User: The target is a PilZ domain-containing protein from Myxococcia, with this sequence: MPIRKEKWTLLQVPVTLEASRATHRLASIFVSPGGVFVPGSLVLEAGQPVVVRFAVDGRAIVAHTEVRRALSLDEAAARGVDPSTAGVELRLVRMEGDGSQVLAEHIRKVIMESGGPDG

The starting design is a 94-residue minibinder: DEERAARRIVRRLLREGVSKEDIARLIEEELPGLPLSLEEKLEMAEMALRYMRYLAESLGMDPERARDSPGSEEFARNSARYIRALIRWYRARQ

Here is the predicted structure of the unmutated complex.
């Protein structure tokens, strides 16, 4: 896993990121209760609003986020820093409907299936 | 240079298979001027493999057959960018 293991859970579903200048389609993202991380070289600016759309257990999730930080792989290389931190981190601003509960339940289920925090 | 080394490592990883020991050997062969312990080489190799698998999955590719898949250019380019960033990071730690 290119990011910190304890914070992020891999979500392997089609995801759409709607940014002001472009829509990006992904086959997976990393999620936590408070955010989204997209590893790699996606170019977005800090503070930029992003709408994240995906489905979990047949339920549509629409997350309104903003870019907390963005670090490209080229920037990570230039700075000599840990490339697993390269990518776009999105801070959750609000979730439509009961999306927060749906996502949190899914994350908890994934963690329990991996042996849990004490396993 | 580091970019060329990263691209060669990716090509060889795709051809030769993916044990940690094989990757540690590839790092040593392609980066003779980077003095890494065996533990550091294995750590670097594991990070590279994890990212490459994540990237292949995001692109809808089989990571074991990524060399011959549609999108292999994007896979190879971004894998090499990640490995170049790893090389720079480990050099900065020296």
């Amino acid at each position: 896993m290119p990011i910190r293991k304890e914070k992020w859970t891999l979500l392997q579903v089609p995801v759409t990121l709607e940014a002001s200048r472009a829509t990006h389609r992904l086959a997976s993202i990393f999620v936590s209760p408070g955010g989204v991380f997209v590893p790699g070289s996606l170019v977005l600016e800090a503070g930029q609003p992003v709408v994240v759309r995906f489905a979990v257990d047949g339920r549509a999730i629409v997350a309104h986020t903003e870019v907390r930080r963005a670090l490209s792989l080229d920037e990570a290389a230039a700075r000599g820093v840990d490339p697993s931190t390269a990518g776009v981190e999105l801070r959750l601003v609000r979730m439509e409907g009961d999306g927060s509960q749906v996502l949190a339940e899914h994350i908890r289920k994934v963690i329990m299936e991996s042996g849990g925090p004490d396993g | 240079d580091e970019e060329r080394a990263a691209r060669r490592i990716v090509r060889r990883l795709l051809r030769e298979g993916v044990s940690k020991e094989d990757i540690a050997r590839l790092i040593e062969e392609e980066l003779p001027g980077l003095p890494l312990s065996l533990e550091e080489k294995l750590e670097m190799a594991e990070m590279a493999l994890r990212y490459m698998r994540y990237l292949a999955e995001s692109l809808g590719m089989d990571p074991e057959r990524a060399r011959d898949s549609p999108g292999s250019e994007e896979f190879a380019r971004n894998s090499a960018r990640y490995i170049r960033a790893l090389i720079r990071w480990y050099r900065a730690r020296q």

Where does it sit on the target?

Advisor: Every structure and binding outcome here is computed, not measured. The binder's third helix lies against the target's Leu10, Phe30 and Pro39, all in strands, and the loop residues Gln12 and Ser28. Its fourth helix covers the target's Leu73, Ala77 and the stretch from Gly80 to Ser84. Each design is compared with the baseline, the best one so far.

User: Is Arg88Ile expected to keep, gain or lose binding?

Advisor: It is predicted to keep it. Arg88 rests on the target's Ala77 and hydrogen bonds to its backbone. Isoleucine retains the packing without the bond, and the binder's Trp89 loses contact with target Gly80. Neither lost interaction seems essential here. The starting design remains the baseline.

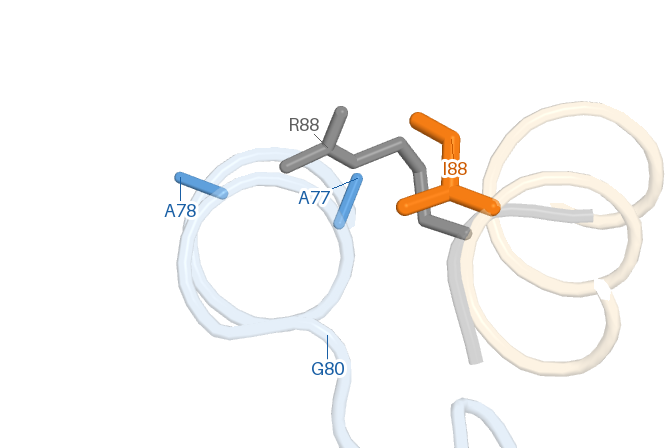
Arg88Ile near target Ala77, Ala78 and Gly80, with the old side chain gray, the new one orange and target residues blue. Dashes in these pictures mark polar contacts in a single prediction; the discussion ignores those that don't recur across predictions.

User: Is Met47Glu + Arg81Asn bad news for binding?

Advisor: Yes, predicted binding is far worse. Met47 only grazes the target's Asp82 and Ser84, while Arg81 lies against its Leu73. The variant has no reliable placement. A glutamate near Asp82 could be repelled, and asparagine may be too short to cover Leu73, but the effects can't be separated.

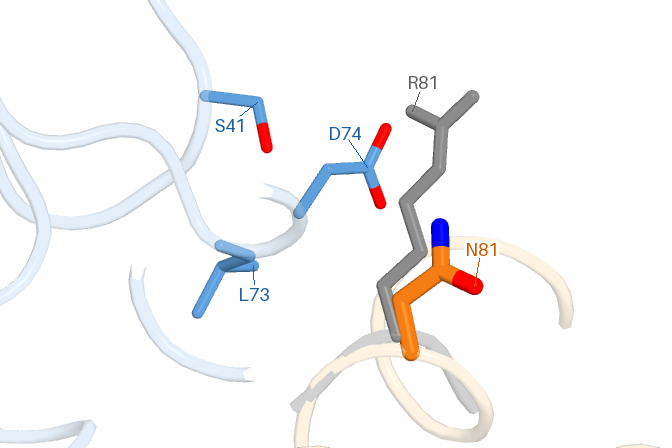
Arg81Asn laid onto the earlier pose, with target Ser41, Leu73 and Asp74.

User: Does Ala85Gly make the binder bind better?

Advisor: No, it is expected to bind much worse. Ala85 nestles against the target's Ala77 and Pro83, and with glycine no convincing complex emerges. The missing methyl group probably leaves a gap, and glycine's flexibility may also loosen the helix.

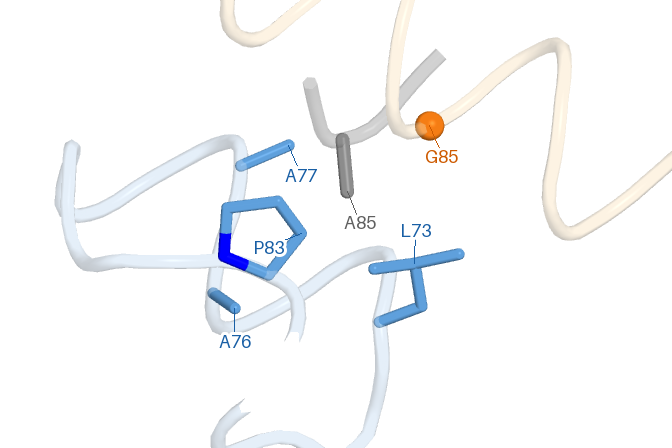
Ala85Gly with target Leu73, Ala76, Ala77 and Pro83.

User: Say whether Arg50Ile + Ala85Gly hurts or helps.

Advisor: It hurts predicted binding severely. In the baseline, Arg50 touches the target's Met1 and Ala85 its Ala77 and Pro83, but the variant's contacts are uncertain. Ala85Gly is very damaging alone, so this says little about isoleucine at position 50, except that it offers no rescue.

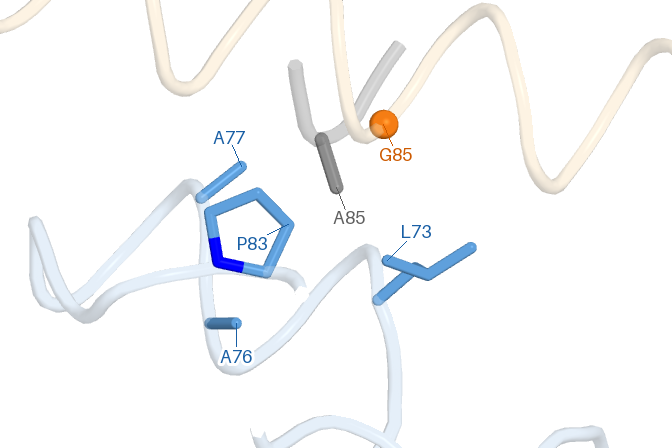
Ala85Gly beside target Ala77 and Pro83.

User: Does Ala85Trp + Ala92Tyr do anything to binding?

Advisor: Yes, it greatly weakens modelled binding. Both alanines sit close to the target, Ala85 on its Ala77 and Pro83 and Ala92 on its Gly80. With aromatic rings in their place, the binder can't be positioned with confidence. There may be no room for one or both.

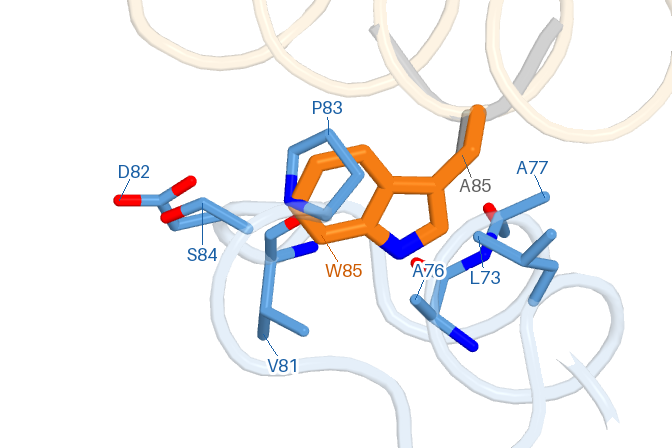
Ala85Trp laid onto the earlier pose, with target Leu73, Ala77, Val81 and Pro83.

User: Should Arg81Asp + Leu86Trp keep, gain or lose binding?

Advisor: It is predicted to lose a great deal. Arg81 covers the target's Leu73 and Leu86 meets its Pro83, while the variant has no dependable pose. Aspartate would bring a negative charge near target Asp74, and tryptophan could crowd the proline. Either might be responsible.

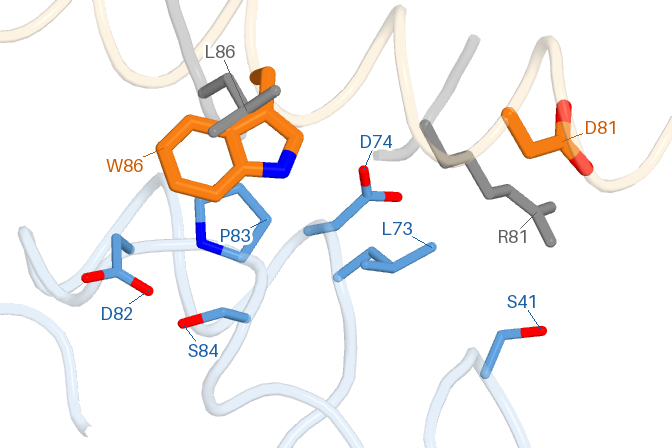
Arg81Asp + Leu86Trp with target Leu73, Asp74 and Pro83.

User: Is Arg84Ala + Arg88Lys bad news?

Advisor: Yes, computed binding falls sharply. Arg84 only brushes the target's Asp74 and Ala77, and Arg88 packs and hydrogen bonds at Ala77. The new arrangement is unresolved, and the old contacts don't explain so large a loss, since Arg88Ile gives up the same bond harmlessly. Arg84 may supply useful positive charge near Asp74.

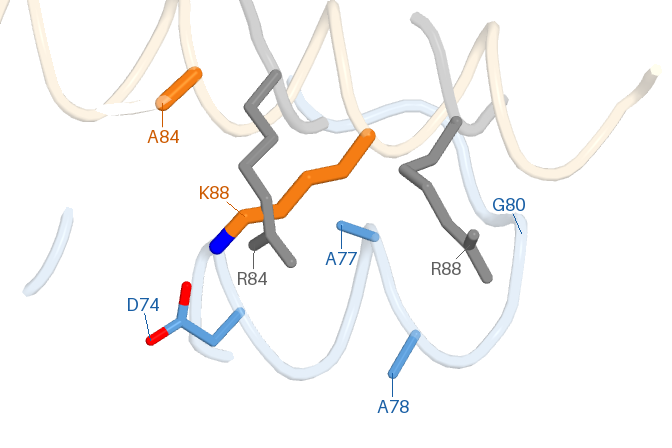
Arg84Ala + Arg88Lys with target Asp74, Ala77, Ala78 and Gly80.

User: Does Glu57Asn + Trp89Tyr improve binding?

Advisor: Yes, predicted binding goes up, and this becomes the baseline. Glu57 packs against the target's Gln12 and hydrogen bonds to it, whereas Asn57 only skims Gln12 and Ala27. Tyr89 keeps tryptophan's contacts with target Val81, Asp82 and Pro83, though not Gly80. These losses don't explain a gain. Removing a charge or fitting a smaller ring might help, but neither substitution is tested alone.

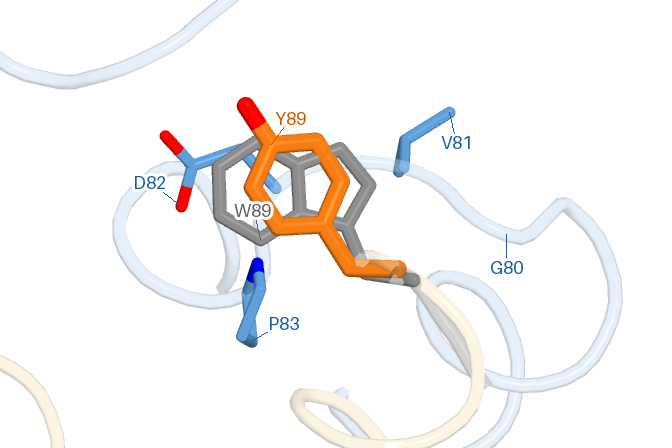
Trp89Tyr with target Gly80, Val81, Asp82 and Pro83.

User: Does Arg81Asn + Ala92Ser hurt or help that baseline?

Advisor: It hurts, with a large predicted loss. In this baseline Arg81 both lies on the target's Leu73 and forms a salt bridge with its Asp74, while Asn81 makes no lasting contact. Ser92 hardly reaches target Gly80, where alanine packs. Elsewhere, the binder's Ala85 leaves target Ala77, although Asn57 settles against target Gln12. Losing arginine's reach and charge is a plausible cause, but serine may contribute.

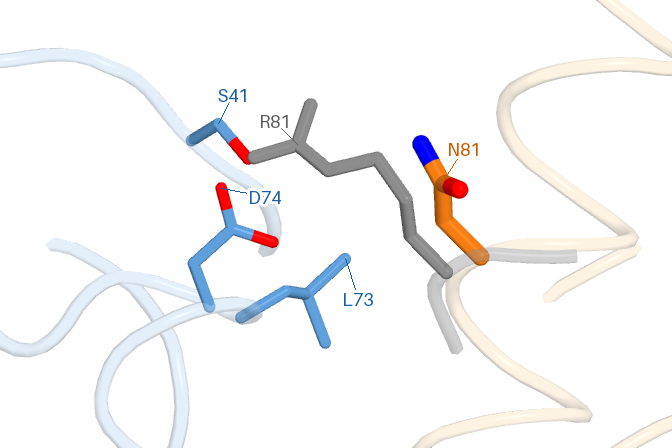
Arg81Asn with target Ser41, Leu73 and Asp74.

User: Does Arg81Glu + Tyr89Trp affect binding at all?

Advisor: Yes, it is expected to weaken it greatly. The baseline's Arg81 holds target Leu73 and Asp74, and Tyr89 covers target Val81 through Pro83. No trustworthy pose remains. Tryptophan is accommodated in the starting design, so suspicion falls more on glutamate, which would turn attraction to Asp74 into repulsion.

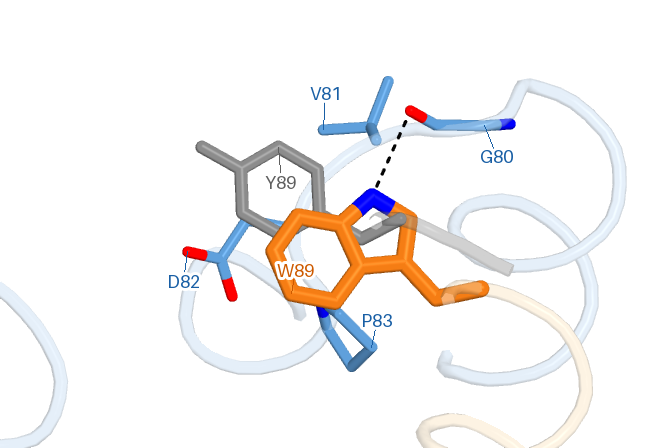
Tyr89Trp with target Gly80, Val81, Asp82 and Pro83.

User: Is Ser58Gln likely to keep, gain or lose binding?

Advisor: It is predicted to gain binding. In the baseline, Ser58 scarcely reaches the target's Ala27 and Ser28. Glutamine hydrogen bonds to the backbone of both and packs against Ala27. Its longer side chain apparently spans the gap and brings an amide to the loop's exposed backbone. Gln58 joins Asn57 and Tyr89 in the baseline.

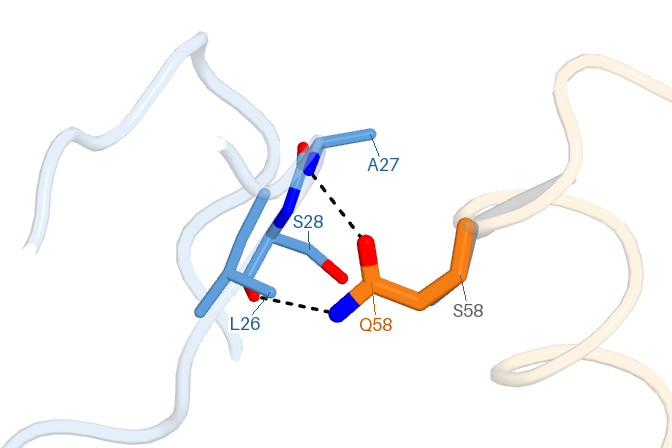
Ser58Gln with target Leu26, Ala27 and Ser28.

User: Is Asn78Glu + Tyr89Leu bad news for binding?

Advisor: No, the prediction is good news, and both substitutions are carried forward. Asn78 has no consistent partner, whereas the longer Glu78 hydrogen bonds to the target's Ser41. Leu89 stays on target Val81 and Asp82 but gives up Gly80 and Pro83, which tyrosine touches in the preceding baseline. The binder's Ala92 also leaves Gly80. The new bond may outweigh the lost packing, though leucine could help in its own right.

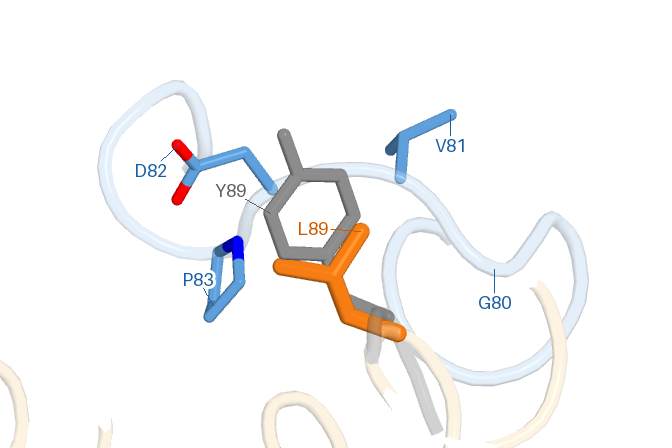
Tyr89Leu with target Gly80, Val81, Asp82 and Pro83.

User: Does Asn57Gln + Leu86His make it bind better?

Advisor: No, modelled binding is far worse. Gln57 packs against the target's Gln12 and Ala27, which asparagine only grazes, and His86 meets target Pro83 as leucine does. But the binder shifts. Its Met47 gains target Ser84, its Leu89 gains Pro83, and its Tyr51 moves from target Gly40 to Pro39. Meanwhile its Glu78 loses the bond to Ser41 and its Tyr82 leaves Pro83. A polar histidine may suit the proline poorly, or the longer glutamine may push the binder out of position.

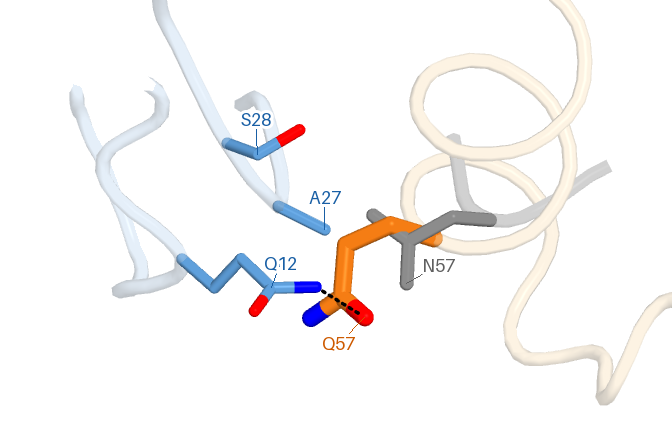
Asn57Gln with target Gln12, Ala27 and Ser28.

User: Say whether Gln58His + Ala85Val hurts or helps.

Advisor: It hurts predicted binding badly. Gln58 touches the target's Leu26 and bonds to the backbone of its Ala27 and Ser28, while Ala85 fits against target Ala77 and Pro83. The variant can't be placed reliably. Histidine may miss glutamine's bonds, and branched valine may be too bulky, which would fit position 85 tolerating little change in size.

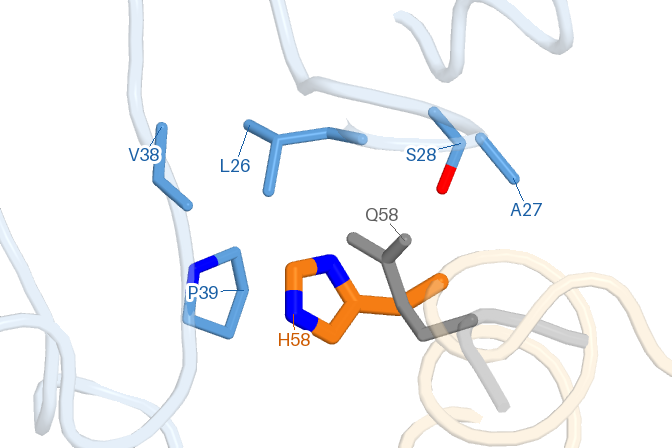
Gln58His with target Leu26, Ala27, Ser28, Val38 and Pro39.

User: Does Tyr54Phe + Glu78Tyr do anything to binding?

Advisor: Yes, computed binding is much weaker. Tyr54 sits on the target's Leu10, Phe30 and Pro39, and Glu78 bonds to its Ser41. The variant yields no credible set of contacts. Phenylalanine keeps the ring but drops the hydroxyl, while tyrosine at 78 swaps a carboxylate for a bulky ring. Either could matter.

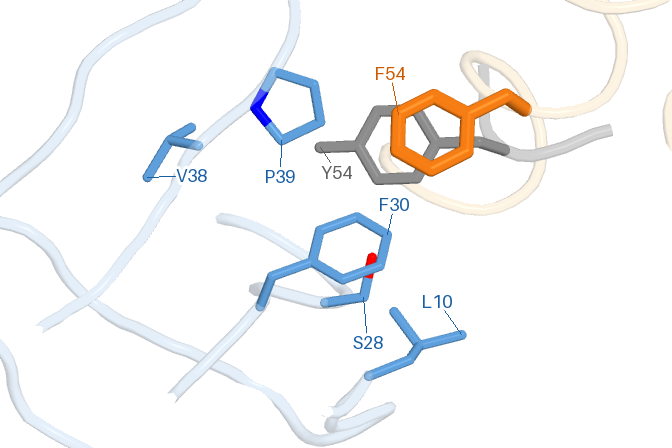
Tyr54Phe with target Leu10, Ser28, Phe30, Val38 and Pro39.

User: Is Glu78Lys + Arg84Glu expected to keep, gain or lose binding?

Advisor: It is expected to lose binding heavily. Glu78 bonds to the target's Ser41, and Arg84 lies at the edge of its Asp74 and Ala77. With both charges reversed, the binder's position is uncertain. Lysine can't accept a hydrogen bond as glutamate does, and Glu84 may be repelled by Asp74.

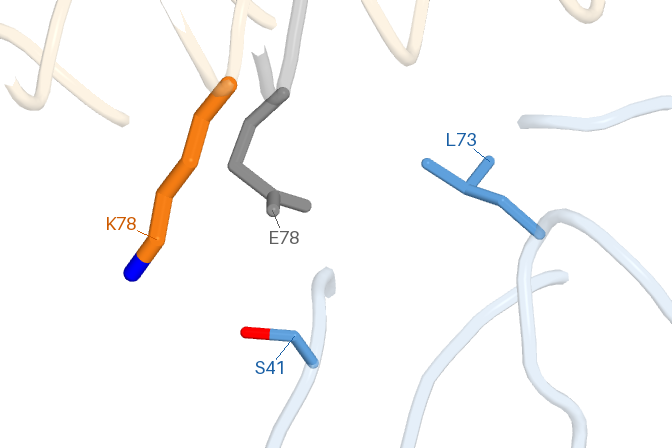
Glu78Lys with target Ser41 and Leu73.

User: Is Tyr54Phe + Arg88Lys bad news?

Advisor: Yes, predicted binding drops steeply. The baseline has Tyr54 on target Leu10, Phe30 and Pro39, and Arg88 on target Ala77. The variant has no well-defined pose, which those contacts don't explain for such conservative changes. Each substitution also appears in another much weaker design, but never alone, so the cause stays open.

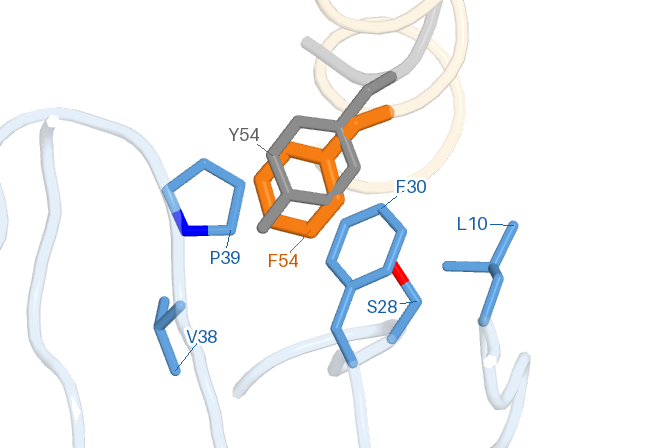
Tyr54Phe beside target Leu10, Phe30 and Pro39.

User: Which design is best overall?

Advisor: The one carrying Glu57Asn + Ser58Gln + Asn78Glu + Trp89Leu. Its interface is confidently modelled, and it is predicted to bind far better than the start. Its sequence is: DEERAARRIVRRLLREGVSKEDIARLIEEELPGLPLSLEEKLEMAEMALRYMRYLANQLGMDPERARDSPGSEEFARESARYIRALIRLYRARQ

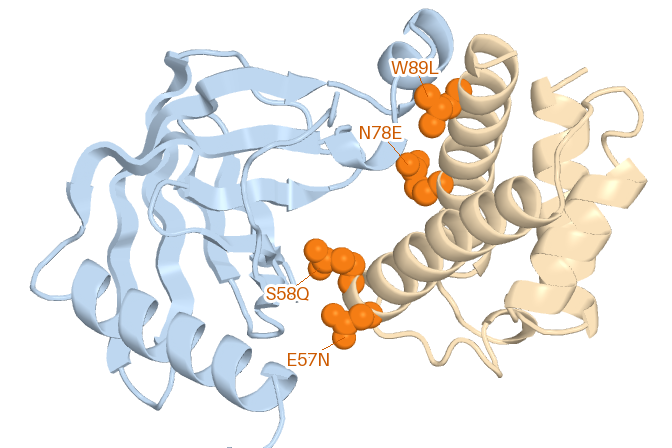
The final complex, with the target pale blue, the binder pale orange and side chains that differ from the start as orange spheres.

User: What does this target want from a binder?

Advisor: On the binder's third helix, the predictions favor Tyr54 over the target's hydrophobic Leu10, Phe30 and Pro39, with Tyr51 on its Gly40. They favor glutamine at 58, long enough to hydrogen bond to the backbone of target Ala27 and Ser28, the only gain traced to a single substitution.

On the fourth helix, they favor a small alanine at 85 against target Ala77 and Pro83, and a long, positive arginine at 81 for target Leu73 and Asp74. The binder's Tyr82 and Leu86 add hydrophobic packing around Pro83. Glu78, reaching target Ser41, is favored together with Leu89 on target Val81 and Asp82. Position 88 accepts arginine or isoleucine in the starting design.

The predictions argue most directly against glycine at 85. With less certainty, because these changes come in pairs, they also disfavor larger residues at 85, short or acidic ones at 81, tryptophan or histidine at 86, lysine at 88, and replacing the binder's Tyr54, Gln58, Glu78 or Arg84.